# Tuning a minibinder against a DUF1642 domain-containing protein

Target, a DUF1642 domain-containing protein from Alteromonadales: MNVKNEVGLTLKTYENTELSEQELVQLQCLGDRDYKVIRIPAKLFGFTYGDIIEDCLTHFELKKRSGYIGCRVYGSKMISESRIEKINNSVKEQGGVYEEFVNNEQQFLYLVALPARIGWRNIQIFCDENFEECSWEYTNVYDPNGNFLEWWKGKGVALKLTKPNIN

Starting binder: MKIPVGSVVKKVKNKKGENVVIKLKIYLEEGEILYAVEVYLKDENGKLKLKKVFKEYKLEMETFEEAKEFLDKNYEEFLKVVE

The predicted pose of the binder on its target:
């Protein structure tokens, strides 16, 4: 692959050691300490595809929201290749991006980022209709005042992403 | 206003052997987490038919995994509507 401004950095959440998730996040260097998220995160919350994060030396902070809402879809059995292709095409037509992370007889995990302008309810309807028997959750929803919304108490409003092995 | 944030699904069979899908819908409203439970019966063509909605629990669940555990522990109460 001939993309010299891309880097993978392992980041983790700062606030919950029991749920201290870490993940190799694919980024595009924008200059200075700014990075653009170029793949949909599978584990971390508070940011998604297209977001700009800033390296603040001891941690990363969300600098600019891309306008995408990330959604993770979980199932206990695979979804057919033909159905996934139709779903993928629908995502692209709406201006979104997707990743099929796991699809086998025991597990299904689908990552999608859709433009927020579509609206939370319409994205909910998309998930409910296309993944009727799957669980799903948003990963980076903000209220109209710009506060990060998580259904989890204690996650904080402005998640900071920690570099692993910073001592 | 209520903001949808996720849905947890459990698939089970009732006593008649029919396929039932139980959904725990999760919302945020003014800093509160609200839940609704929807019970569906899967027909012979694989289409889900909504049978009942239980609205608007206020539960102290803080993770997706806790919501899944709640449904795993309590689904039989909801299953009664499609006996």

All structures and mutation effects here were inferred from computed models rather than measured.

## The binder's first strand

Round 1 changed V to I at position 5 of the starting binder, the initial reference. V5 hydrogen-bonded backbone to backbone with target Y138 and rested against target W151. With the reference as the baseline, predicted affinity stayed about level. Isoleucine kept these contacts and added packing against Y138, apparently to little benefit, so valine stayed.

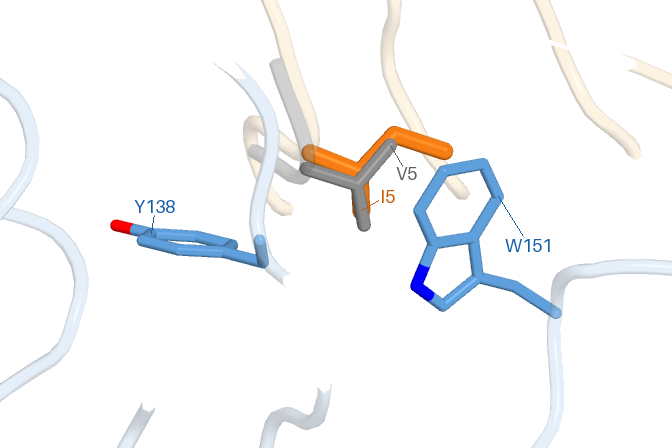
V to I at position 5, with the old side chain gray, the new one orange and target Y138 and W151 blue. In every panel, a dashed line is a polar contact in that particular model; the text goes by what most predictions agree on, which may be fewer bonds.

Round 2 changed P to V at position 4, where proline lay against W120 and Q124 on a target helix. This variant was predicted to bind better and became the reference. The binder shifted: V4 touched target Q124 and W136, V5 reached target Y138, and M1 left target W120. Valine favors an extended backbone, so it probably suited this strand better than proline did.

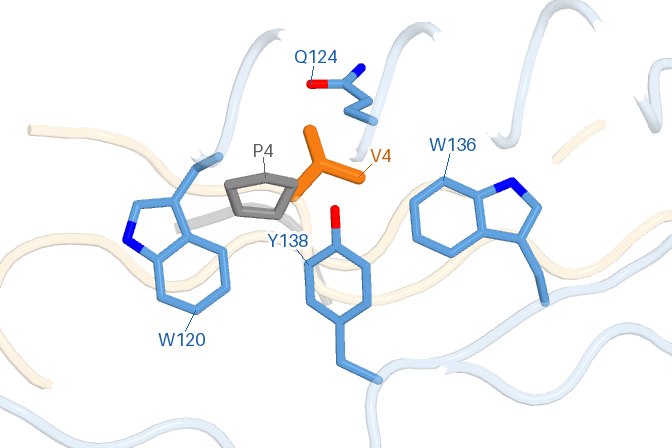
P to V at position 4, with target W120, Q124, W136 and Y138.

Round 3 retried V to I at position 5, where valine now packed against both target Y138 and W151. Predicted binding was probably indistinguishable from the reference, which was retained. The pose moved, and isoleucine kept the backbone bond while exchanging target W151 for V141, plausibly an even trade of hydrophobic contacts.

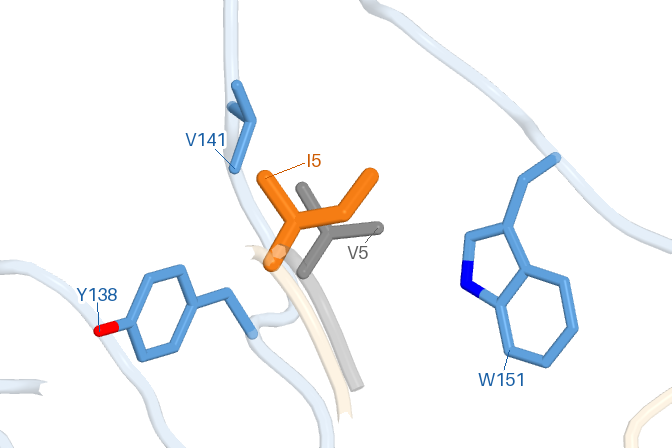
V to I at position 5, with target Y138, V141 and W151.

Round 4 changed V to F at position 4, replacing the valine beside target Q124 and W136. The modeled complex suggested much looser binding, so V4 stayed. Phenylalanine kept those partners and reached target Y138, but binder V5 lost its packing on Y138, and binder S7 its packing on W136. Despite new contacts elsewhere, the bulky ring seems to have disturbed the fit of its own strand.

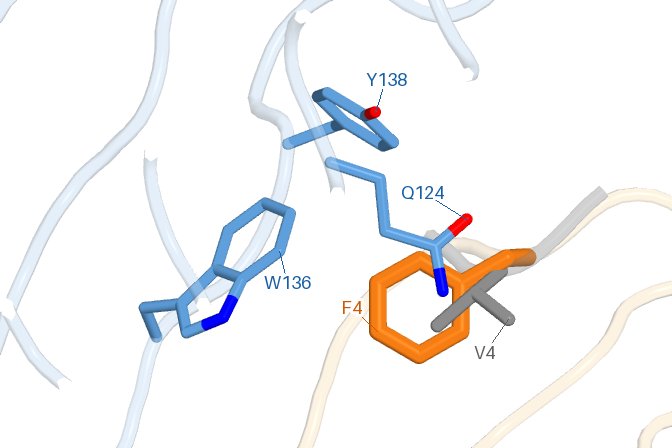
V to F at position 4, with target Q124, W136 and Y138.

## The target's acidic loop and adjoining strand

Round 5 changed K to L at position 23, in the binder's second strand. The lysine donated a hydrogen bond to the backbone of target E132. With leucine present, predicted binding appeared greatly diminished, and the mutation was dropped. The variant could not be placed reliably on the target, so blaming the missing hydrogen-bond donor is only a reasonable guess.

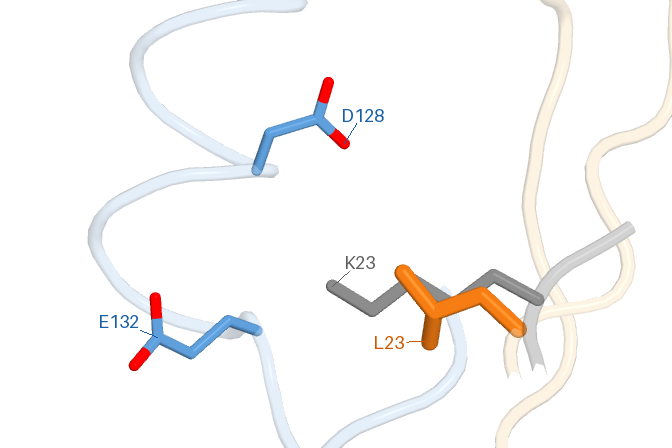
K to L at position 23, with target D128 and E132.

Round 6 changed G to A at position 6, where the first-strand glycine only grazed target W136 and E137. Relative to the reference, the mutation raised predicted affinity, and it was carried forward alongside V4. The new methyl group settled against E137. It may have filled a small gap while making the strand less flexible.

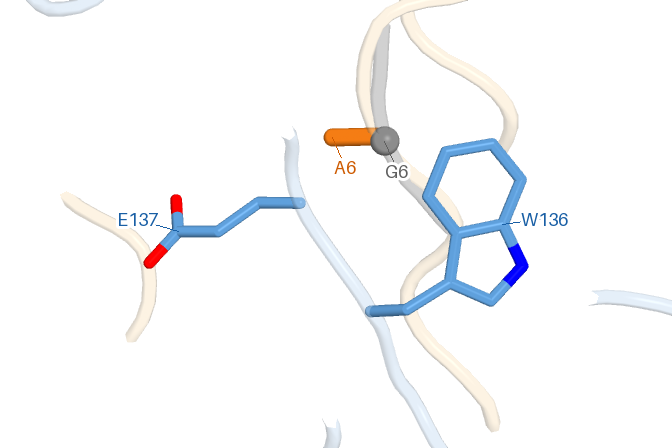
G to A at position 6, with target W136 and E137.

## Charged side chains around the interface

Round 7 changed E to D at position 62, a binder loop residue lying against target K153. This variant was expected to bind about as well as the reference and was not adopted. Aspartate kept both the charge and the contact, suggesting that the extra length of glutamate mattered little.

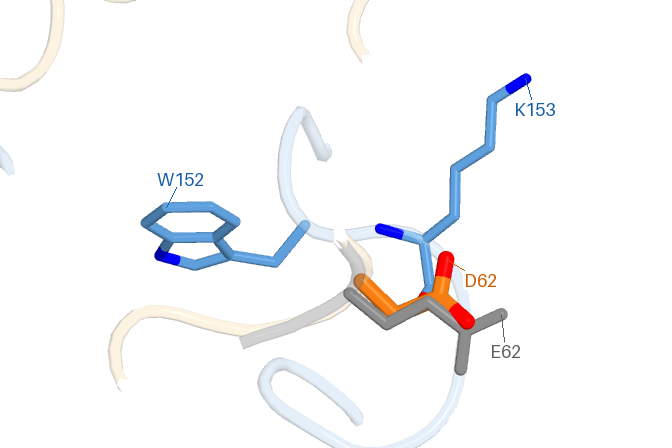
E to D at position 62, with target W152 and K153.

Round 8 changed K to L at position 42, in the binder's third strand, where lysine formed a salt bridge with target E133. The prediction flagged binding as probably looser than the reference, so lysine stayed. Leucine merely brushed E133, and the lost charge pairing was the likely cost.

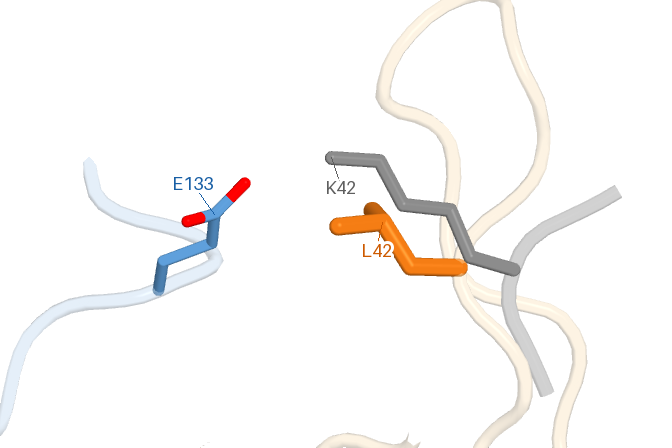
K to L at position 42, with target E133.

Round 9 changed K to F at position 42, replacing the same partner of target E133. Modeling suggested far weaker binding, and the reference stood. No dependable pose emerged to explain the size of the drop, though both replacements were consistent with a need for positive charge here.

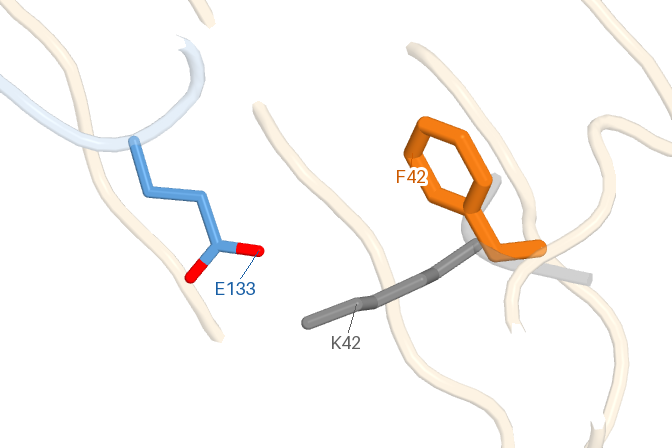
K to F at position 42, overlaid on the reference pose, with target E133.

Round 10 changed K to S at position 25, a second-strand lysine that formed a salt bridge with D128 on a target helix. In the presence of serine, computed binding appeared sharply reduced, and K25 was kept. Serine found no stable partner. Binder K23 switched to D128 and gave up its bond to the backbone of target E132, so the damage probably spread beyond the mutated site.

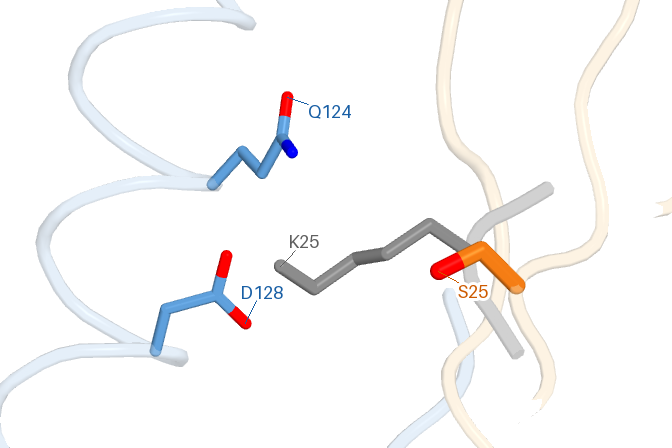
K to S at position 25, with target Q124 and D128.

## The strand pairing at target W136

Round 11 changed S to Y at position 7. This first-strand serine packed against target W136 and paired with its backbone. Against the reference, predicted affinity fell steeply, and tyrosine was rejected. The W136 contacts survived and binder L59 reached target W152, but binder K25 lost its salt bridge to target D128. The large ring may have crowded that pair apart.

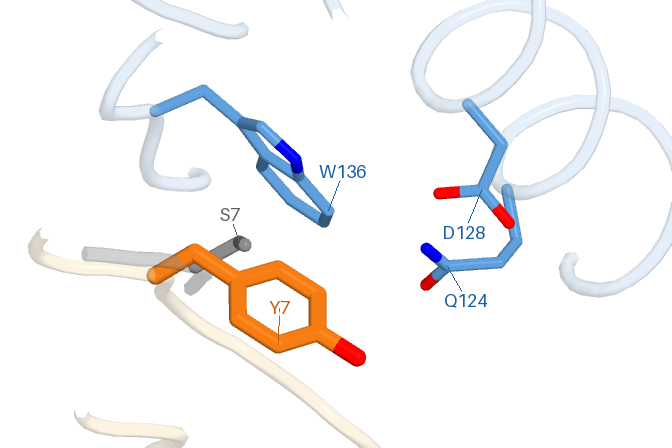
S to Y at position 7, with target Q124, D128 and W136.

Round 12 changed S to M at position 7, again replacing the serine paired with target W136. This variant was predicted to bind worse, so serine stayed. The contacts changed as they had with tyrosine, including the broken bridge from binder K25 to target D128. Methionine's flexibility might explain its milder penalty, but the contacts did not distinguish the two.

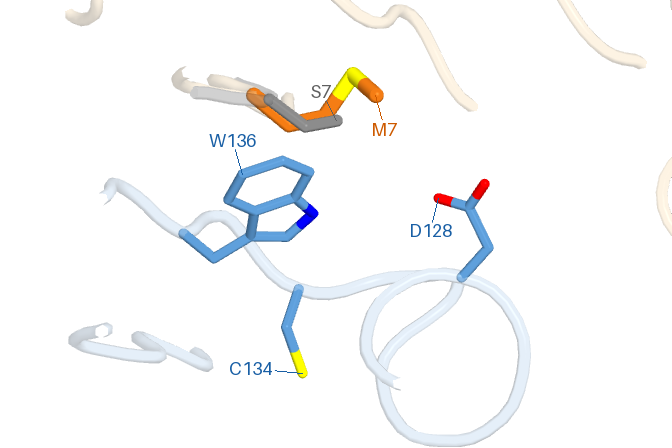
S to M at position 7, with target D128, C134 and W136.

## Around target S135, W151 and W152

Round 13 changed L to E at position 28, a second-strand leucine that only skimmed target V141, L149 and W151. Binding was flagged as probably weaker in the prediction, and leucine was retained. Glutamate made no lasting target contact. A charge may have been poorly suited to the edge of this hydrophobic patch.

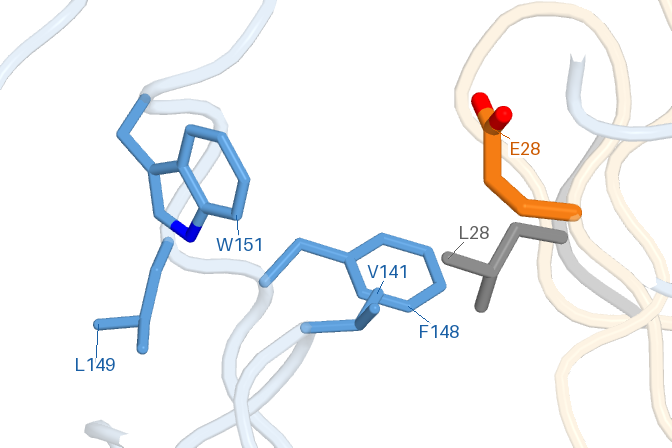
L to E at position 28, with target V141, F148, L149 and W151.

Round 14 changed V to S at position 8, where valine made only glancing contact with target S135. The modeled complex pointed to looser binding, leaving the reference unchanged. Serine touched S135 just as lightly, so the contacts did not explain the result. Valine may have helped the first strand hold its shape.

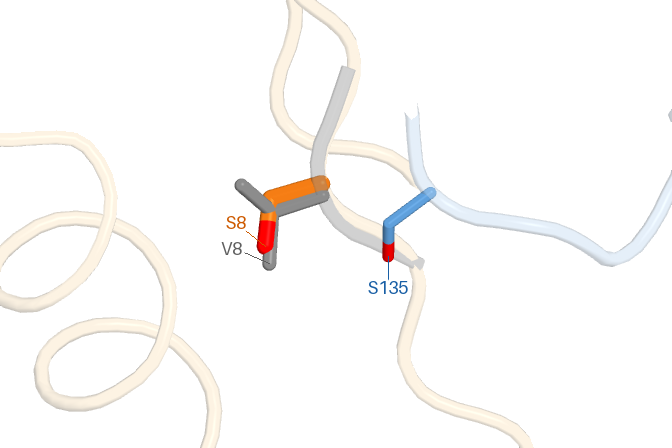
V to S at position 8, with target S135.

Round 15 changed F to V at position 64, in the binder's first helix, where the ring nestled against target Y74, S135 and W152. With valine in place, predicted binding appeared diminished, and F64 stayed. Valine packed against only target E137, presumably because it was too short to reach the aromatic residues.

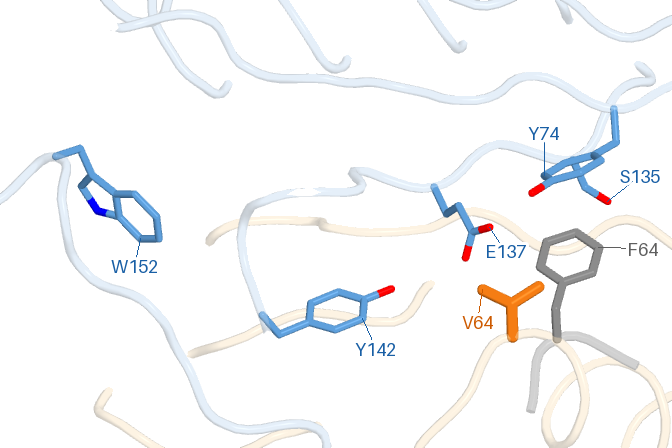
F to V at position 64, with target Y74, S135, E137, Y142 and W152.

## The middle of the paired strands

Round 16 changed A to E at position 6, where alanine sat against target E137. Compared with the reference, the mutation lowered predicted affinity greatly and was discarded. Glutamate hydrogen-bonded to target Y142 but placed its negative charge beside E137. The binder shifted and made some new contacts, while its V5 lost target W151 and its I26 lost target W151 and W152. Repulsion and added bulk probably drove the rearrangement.

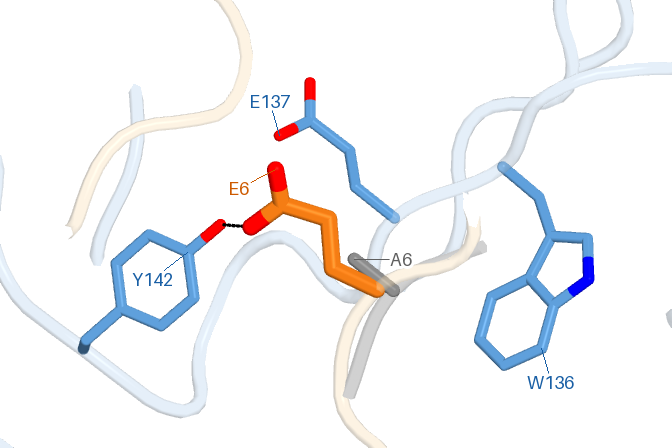
A to E at position 6, with target W136, E137 and Y142.

Round 17 changed S to R at position 7, the serine paired with target W136. This variant was expected to bind far worse, and serine was kept. Arginine preserved the W136 contacts, hydrogen-bonded to the backbones of target F131, E132 and C134, and formed a salt bridge with target D128. Binder E62 also gained a bridge to target K153. Yet binder K25 lost D128, as it had with tyrosine and methionine, suggesting that the new bonds could not make up for displacing it.

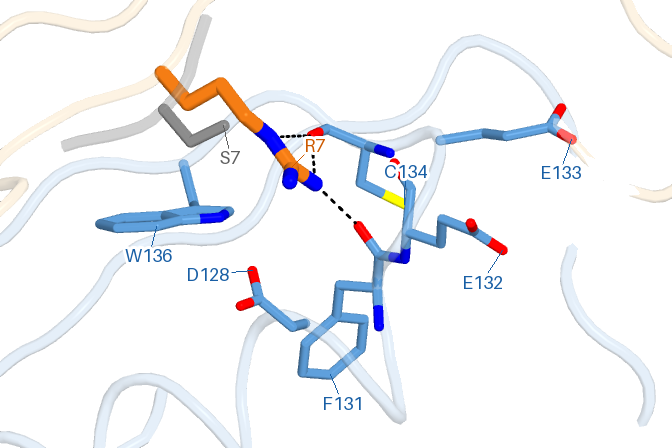
S to R at position 7, with target D128, F131, E132, E133, C134 and W136.

## The interface as a whole

The best design came from round 6 and combined P to V at position 4 with G to A at position 6. It had a confidently modeled interface and was predicted to bind far better than the starting binder.

Final binder: MKIVVASVVKKVKNKKGENVVIKLKIYLEEGEILYAVEVYLKDENGKLKLKKVFKEYKLEMETFEEAKEFLDKNYEEFLKVVE

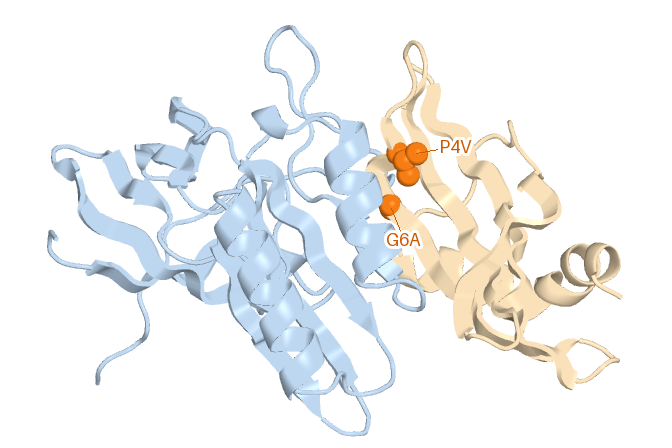
The final complex, with the target pale blue, the binder pale orange and the side chains changed at positions 4 and 6 as orange spheres.

The predictions favored a binder strand laid along target S135 to Y138, held by backbone hydrogen bonds from binder positions 5, 7 and 9. Modest side chains suited this strand: valine at 4 and 8, valine or isoleucine at 5, alanine at 6 and serine at 7.

Beside it, they favored lysines at binder positions 23, 25 and 42, meeting the target's E132 backbone, D128 and E133, respectively. The target's aromatic surface was met by hydrophobic residues, with phenylalanine preferred at binder position 64 and leucine at 28. Position 62 accepted either acidic residue.

The changes to avoid, by these predictions, were bulk at binder positions 4 and 7, negative charge at 6 and 28, and removal of any of those lysines. Added contacts were not favored when they came at the expense of the strand's packing or the bridge from binder K25 to target D128.